The target is a thiamine-binding protein domain-containing protein from Streptomyces.

Target sequence: MTGQSRRVYEIHVHVPVGKDAQELQEVISLILCPVPDHAPPCPVPWATAAVGTQINVGLYATEEEANRLLVEIATVAKGANVTLHHDVDPADYQELIRQYEIEAGPR

Starting nanobody, numbered sequentially rather than by an antibody scheme: QLQLVESGGGLVQAGGSLRLSCTASGSVGQMGWFRQGPGKEREFVASISASGSNTYYVDSVKGRFTISRDNAKNTLYLQMNSLKSEDTAVYYCAAVYTENGISSLHWGKGTRVTVSS

Structure prediction before any mutation:
Amino acid sequence: MTGQSRRVYEIHVHVPVGKDAQELQEVISLILCPVPDHAPPCPVPWATAAVGTQINVGLYATEEEANRLLVEIATVAKGANVTLHHDVDPADYQELIRQYEIEAGPR
Amino acid sequence: QLQLVESGGGLVQAGGSLRLSCTASGSVGQMGWFRQGPGKEREFVASISASGSNTYYVDSVKGRFTISRDNAKNTLYLQMNSLKSEDTAVYYCAAVYTENGISSLHWGKGTRVTVSS
């Protein structure tokens, strides 16, 4: 399909006061890489980081993959506001792009 | 500001059919249906891509439920056939809405479906 163009996206998960951000990060990691131990390769290159009261999830993905992940994360992140950001500077995630190129190559 | 309004819920006997509708107040991307049964967590039922060309279903409804959309009317449908008591739930419309390069998942208020035996 025409959705082969990959771009960098960022999902922002605003963790409600009183919720455990580390538990939520673990749940999100299972969505991003649904195998035990999260061993590479995962379906979509990803990285998470806690930034204040939110979890940032960086992705190198097609738009279809990014939308699917937005829905999955929003569904499990009860009480959290979840947004997908389309206009992410690729320079912030050069490692993800490099990781995809390594994993998608001949192995 | 985006509004999603569901309709078509009601009381129906097992084996019966209902058709749910959800109208969005503006253009949306991917849409879907979720449901929450008594004492349960909200669960995924079905989704449909922005163009309508790709659909996805939870296994328990495959072959019984059909998701579709009419983009000229900004309306999502769920045809529910061969209804079972376990389908009893509040059904929520969901849509991905994008503004200024930011997408979020929006929810309707829900429409109740009760399947009696």
């Amino acid at each position: 399909m025409t959705g082969q163009s990959r771009r960098v996206y960022e999902i922002h998960v605003h963790v409600p006061v009183g919720k455990d951000a580390q538990e939520l990060q673990e749940v999100i990691s299972l969505i991003l890489c649904p195998v035990p131990d999260h061993a590479p390769p995962c379906p979509v290159p990803w990285a998470t980081a806690a930034v204040g009261t939110q979890i940032n999830v960086g992705l190198y993905a097609t738009e279809e993959e990014a939308n699917r992940l937005l829905v999955e994360i929003a569904t499990v992140a009860k009480g959290a506001n979840v947004t997908l950001h389309h206009d992410v500077d690729p320079a912030d995630y050069q490692e993800l792009i490099r990781q995809y190129e390594i994993e998608a190559g001949p192995r | 500001q985006l509004q999603l309004v569901e309709s078509g819920g009601g009381l129906v006997q097992a084996g019966g059919s209902l058709r749910l509708s959800c109208t969005a107040s503006g253009s949306v991307g991917q849409m879907g249906w979720f449901r929450q049964g008594p004492g349960k967590e909200r669960e995924f039922v079905a989704s449909i891509s922005a163009s309508g060309s790709n659909t996805y279903y939870v296994d328990s409804v495959k072959g019984r439920f059909t998701i579709s959309r009419d983009n000229a009317k900004n309306t999502l449908y769920l045809q529910m056939n061969s209804l079972k008591s376990e389908d009893t739930a509040v059904y929520y419309c969901a849509a991905v809405y994008t503004e200024n390069g930011i997408s979020s998942l929006h929810w309707g208020k829900g429409t109740r479906v009760t399947v009696s035996s």

All structures and binding effects here are computed, not measured, and may be mistaken.

## Round 1: S104G

What happens when S104G removes a small side chain from the binder's CDR3 loop? Predicted affinity falls, and the starting design remains the reference, the best design so far. Ser104 only brushes the target's Leu70, Val82 and Thr83, yet the glycine variant cannot be placed reliably on the target. Such light contacts explain little, so the cost may come from glycine making the loop more flexible.

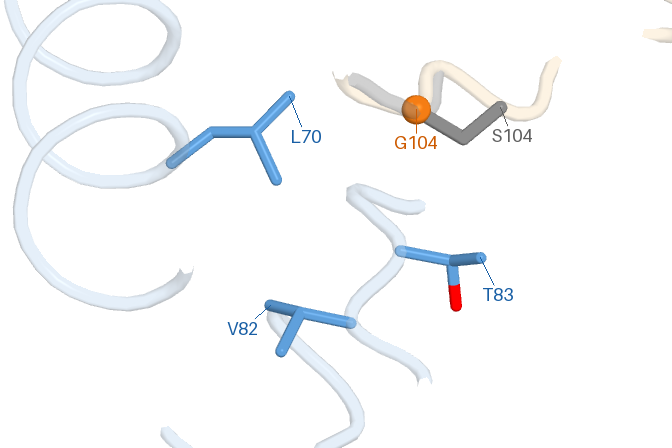
S104G is shown with the old side chain in gray, the new residue in orange, and the target's Leu70, Val82 and Thr83 in blue. Only one of the repeated predictions is pictured each time, with dashes for its possible hydrogen bonds; the text follows the consensus of the predictions, so the two can differ.

## Round 2: G29D

And if G29D gives a glycine in CDR1 an acidic side chain? Predicted affinity rises, and this variant becomes the reference. Gly29 has no lasting contact, whereas Asp29 rests against Asn67 on a target helix, although it also comes near the like-charged Glu63.

Elsewhere, binder Gln30 settles against target Arg68 and Val71, and binder Ser49 gains a hydrogen bond to Glu64, while binder Leu105 loses touch with Val71. The added contact along the helix seems to outweigh any repulsion.

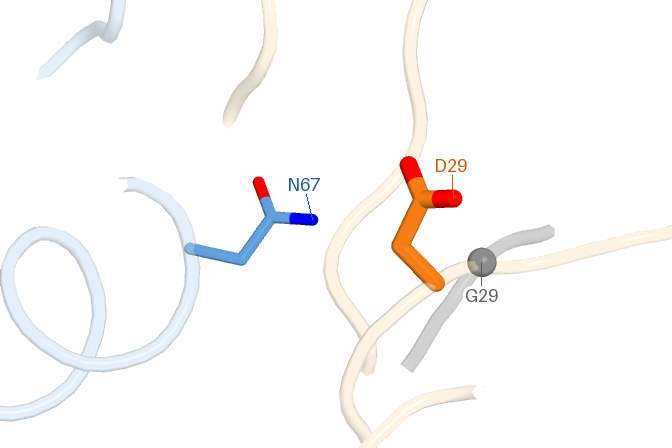
G29D is shown beside the target's Asn67.

## Round 3: G101Y

How does the design respond to an aromatic ring in CDR3, through G101Y? It underperforms the reference in silico, so Gly101 stays. Either residue makes a main-chain hydrogen bond with target His86, and tyrosine adds packing against His86 and Asp87. However, the contacts just gained by binder Gln30 and Ser49 disappear. The ring may shift the binder enough to trade its hold on the helix for a local gain.

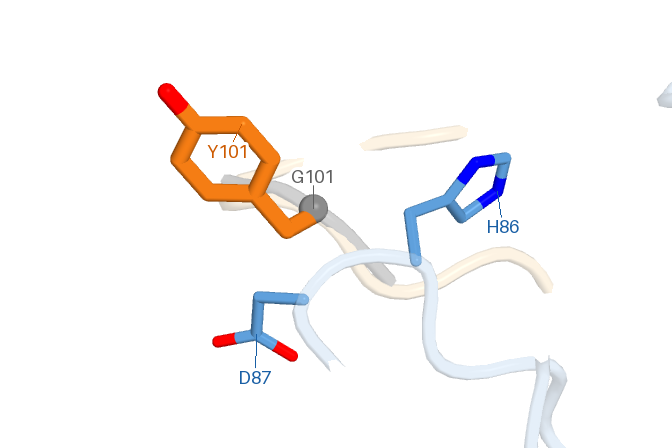
G101Y appears with the target's His86 and Asp87.

## Round 4: V96H

What does V96H, near the start of CDR3, do? Predicted affinity falls sharply, and the mutation is dropped. Val96 lies against the target's Leu70, a pairing of hydrophobic side chains. With histidine, no dependable binding arrangement emerges, so there are no new contacts to inspect. A larger, more polar ring plausibly fits this spot poorly.

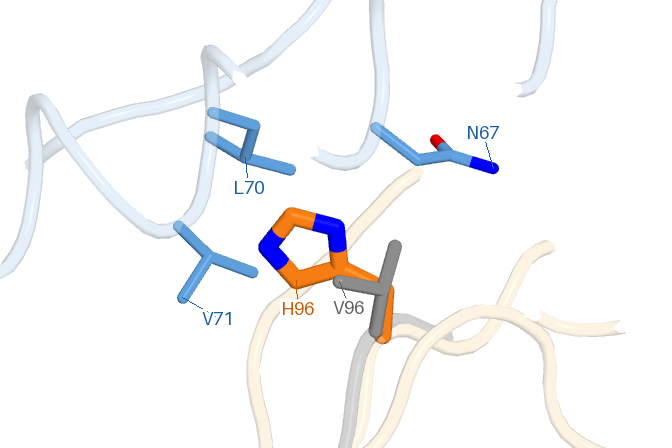
V96H is laid onto the earlier design's pose, near target Asn67, Leu70 and Val71.

## Round 5: S103N

Does exchanging one polar side chain for another matter in S103N? Predicted affinity decreases steeply, and the reference keeps Ser103. This CDR3 serine pairs its backbone with that of Leu84 on a target strand, nestles against the same residue and hydrogen-bonds to His86. The asparagine variant has no convincing placement. Its amide can also form hydrogen bonds, but probably needs more room than the site offers.

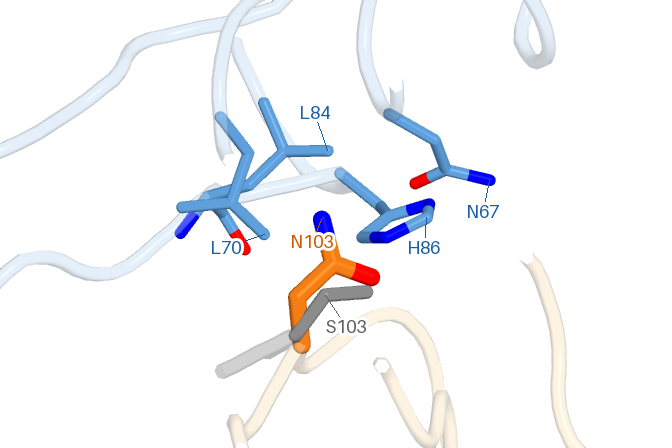
S103N is overlaid on the earlier pose, with target Asn67, Leu70, Leu84 and His86.

## Round 6: Q30G

What follows when Q30G takes a side chain out of CDR1? Predicted affinity decreases, so Gln30 is retained. In the reference, the glutamine hydrogen-bonds to the backbone of target Arg68 and lies against Arg68 and Val71. Glycine holds no steady contact. The binder's Phe34 and Leu105 both pick up packing with Val71, but this apparently does not make up for the glutamine's reach.

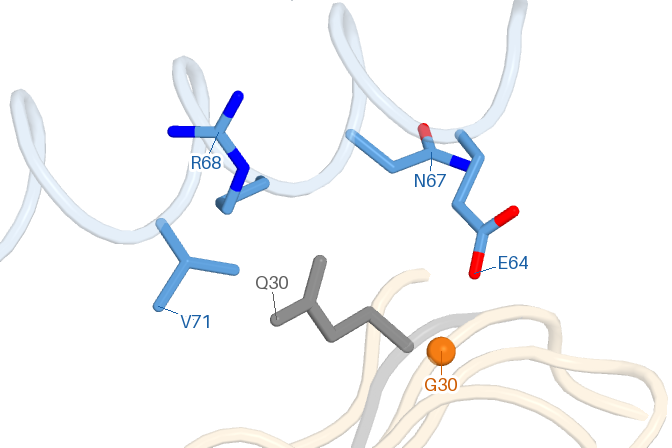
Q30G is shown with the target's Glu64, Asn67, Arg68 and Val71.

## Round 7: S47E

Suppose S47E puts a negative charge just before CDR2: which way does the prediction move? The variant outperforms the reference in silico and replaces it, carrying G29D along. Ser47 has no stable partner on the target, but the longer Glu47 forms a salt bridge with Arg68.

Binder Leu105 regains target Val71, while binder Gln30 loses it and Ser49 gives up its hydrogen bond to target Glu64. The new charge pair is the likeliest reason that the balance is favorable.

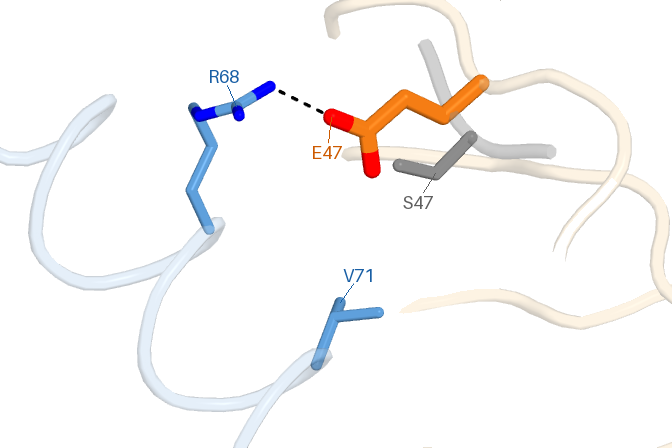
S47E appears alongside the target's Arg68 and Val71.

## Round 8: N54S

What comes of shortening a CDR2 side chain with N54S? Predicted affinity is about unchanged, and the reference keeps Asn54. The asparagine hydrogen-bonds to the target's Glu64, which serine scarcely reaches. That bond seems to add little, perhaps because water can satisfy the same polar groups nearly as well.

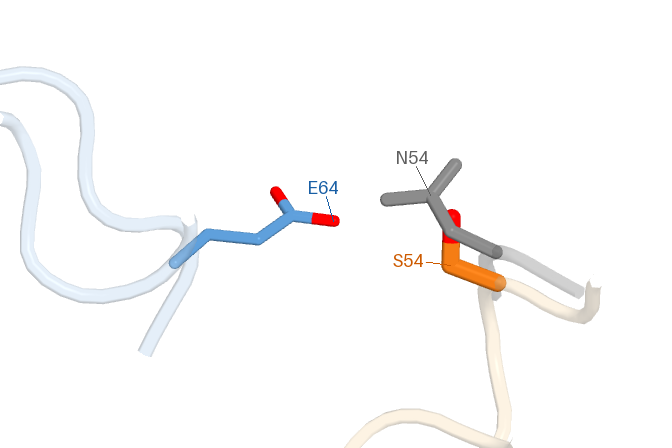
N54S is shown next to the target's Glu64.

## Round 9: Y56Q

How about Y56Q, which trades a ring for an amide just after CDR2? The variant performs much like the reference in silico and is not adopted. Tyr56 leans on the target's Arg68, whereas glutamine finds no regular partner. Aromatic rings often pair favorably with arginine, but this particular contact appears dispensable in the current design.

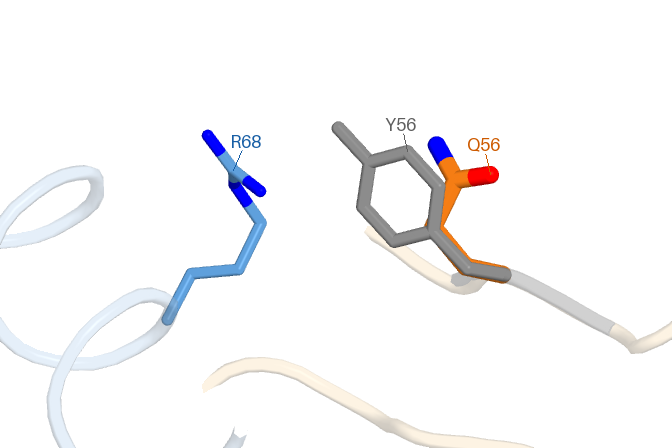
Y56Q is drawn with the target's Arg68.

## Round 10: L105T

Back in CDR3, what is the effect of L105T? Predicted affinity falls, and Leu105 stays. Leucine covers both Val71 and Ala74 on the target helix, while the shorter, more polar threonine reaches only Val71. Binder Val96 gains a contact with target Asn67, evidently without compensating. This nonpolar patch seems to prefer a longer hydrophobic partner.

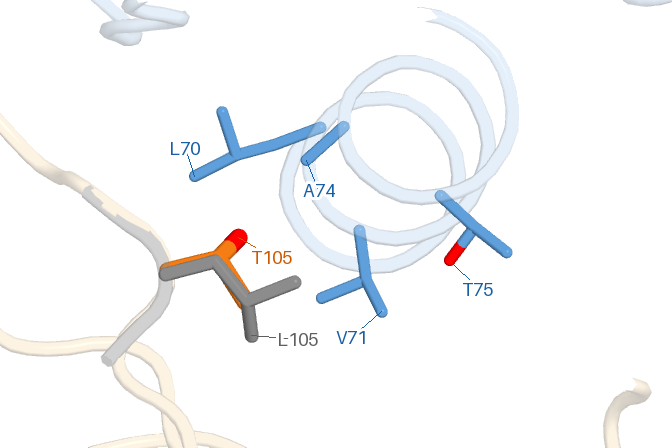
L105T is shown among the target's Leu70, Val71, Ala74 and Thr75.

## Round 11: V96S

How does a small polar residue fare at binder position 96, in V96S? It underperforms in silico and is set aside. Where valine sits against target Leu70, serine only grazes it. The decline comes even though binder Gln30 gains a hydrogen bond to the backbone of target Asn67 and packing with Val71. Taken with the histidine result, this suggests that avoiding bulk is not enough, and that the position also needs nonpolar surface.

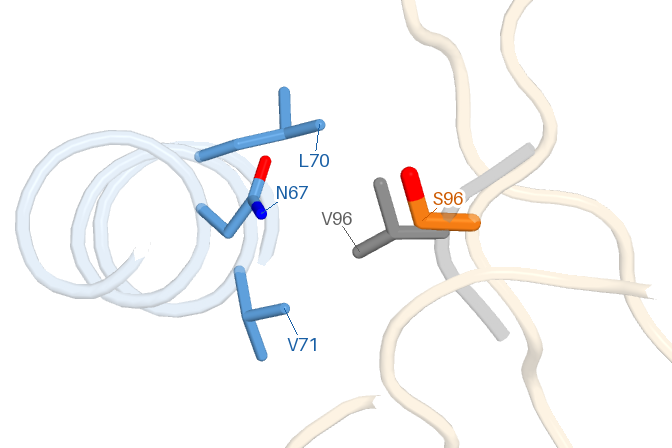
V96S appears with the target's Asn67, Leu70 and Val71.

## Round 12: V96R

And a long, charged residue in the same place, with V96R? Predicted affinity falls a long way, leaving Val96 in the reference. Valine's fit against target Leu70 gives way to a complex that cannot be modelled with confidence. All three replacements are more polar than valine, and the two larger ones fare worst, which points to a hydrophobic site with limited space.

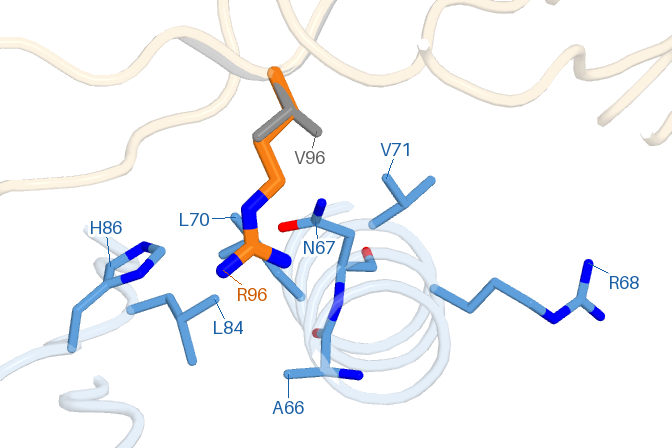
V96R is laid onto the earlier pose, among target residues including Asn67, Leu70, Val71 and Leu84.

## Round 13: S103L

What if binder position 103 turns hydrophobic, through S103L? The variant underperforms by a wide margin in silico, and Ser103 stays. No trustworthy pose remains to show what becomes of the contacts with target Leu84 and His86. Since polar asparagine and nonpolar leucine both do so poorly, their extra size is a likely cause, although loss of the serine hydroxyl could matter too.

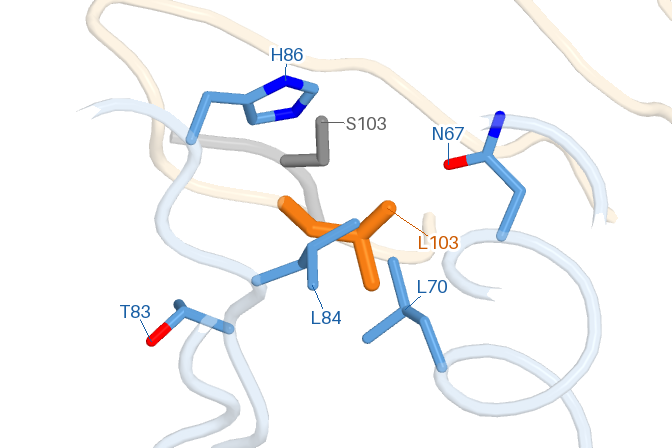
S103L is superimposed on the earlier pose, with target Asn67, Leu70, Thr83, Leu84 and His86.

## Round 14: A50G

What does removing a methyl group from CDR2 do in A50G? Predicted affinity increases, and the mutation joins G29D and S47E in a new reference. Neither alanine nor glycine touches the target consistently, so direct contacts do not explain the result. Binder Tyr56 does gain a hydrogen bond to target Glu64. Glycine may let the loop adopt a more suitable shape, but that is only an inference.

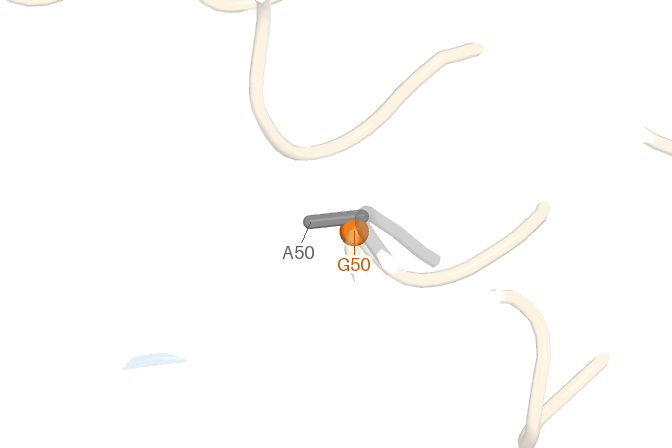
A50G is shown with no target residue near enough to draw.

## Round 15: D29S

What happens when D29S removes the charge at binder position 29? Predicted affinity holds roughly level, and Asp29 remains. Serine keeps the hydrogen bond that aspartate now makes to target Asn67, without placing a negative charge beside Glu63. The earlier gain at this position therefore probably owes more to having a side chain that meets Asn67 than to charge, and the repulsion seems to cost little.

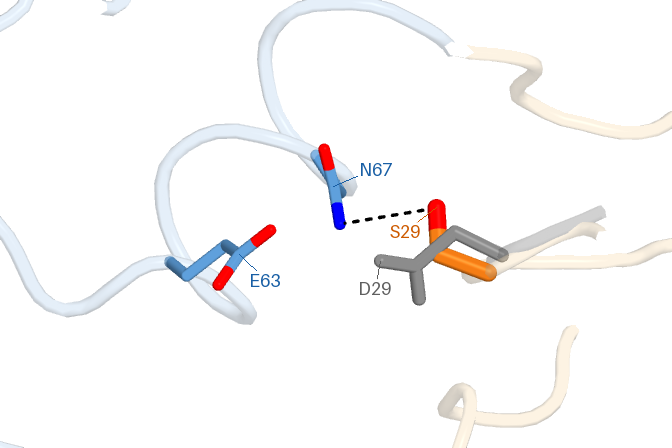
D29S is drawn with the target's Glu63 and Asn67.

## Round 16: S49N

Where does S49N, a slightly longer side chain in CDR2, leave the design? It is about even with the reference in silico, so Ser49 is kept. Serine already touches the target's Glu64, and asparagine adds a hydrogen bond to that contact. As at binder position 54, a bond to Glu64 makes little apparent difference.

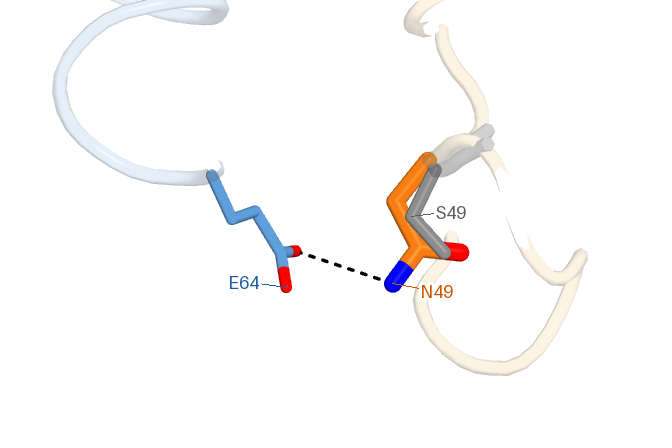
S49N appears beside the target's Glu64.

## What the target wants

The best design overall carries G29D, S47E and A50G. It far outperforms the starting nanobody in silico, and its interface is modelled with confidence.

Final sequence: QLQLVESGGGLVQAGGSLRLSCTASGSVDQMGWFRQGPGKEREFVAEISGSGSNTYYVDSVKGRFTISRDNAKNTLYLQMNSLKSEDTAVYYCAAVYTENGISSLHWGKGTRVTVSS

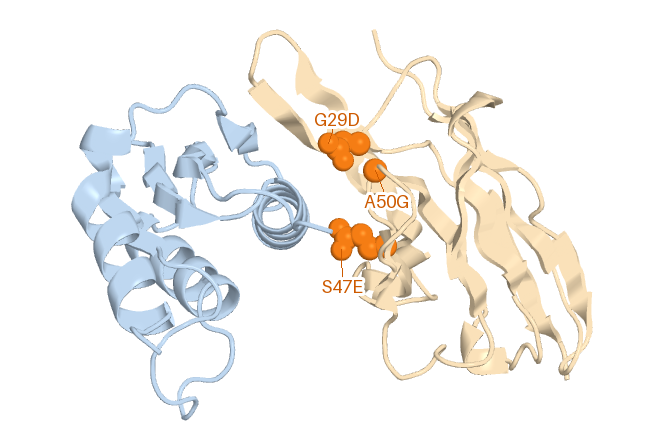
The whole final complex shows the target in pale blue and the binder in pale orange, with side chains that differ from the start as orange spheres.

So what do the predictions favor? In the binder's CDR3, they favor a small serine at 103 against target Leu84 and His86, a compact hydrophobic valine at 96 against Leu70, and a leucine at 105 spanning Val71 and Ala74. Gly101 and Ser104 are both preferred to the alternatives tried.

Along the target helix, they favor an acidic residue at binder position 47 to meet Arg68, a small hydrogen-bonding residue at 29 for Asn67, and glutamine over glycine at 30. Glycine is preferred at 50, away from direct contact, while 49, 54 and 56 tolerate the polar replacements tried. The model also places binder Phe34 on target Val71 and Thr75, Glu41 with Lys78, and Ile102 on Thr83 and His85, though no mutation tests these pairings.

Above all, the predictions argue against added bulk at binder positions 96 and 103, and also against shorter, polar side chains where Val96 and Leu105 cover the helix's hydrophobic face.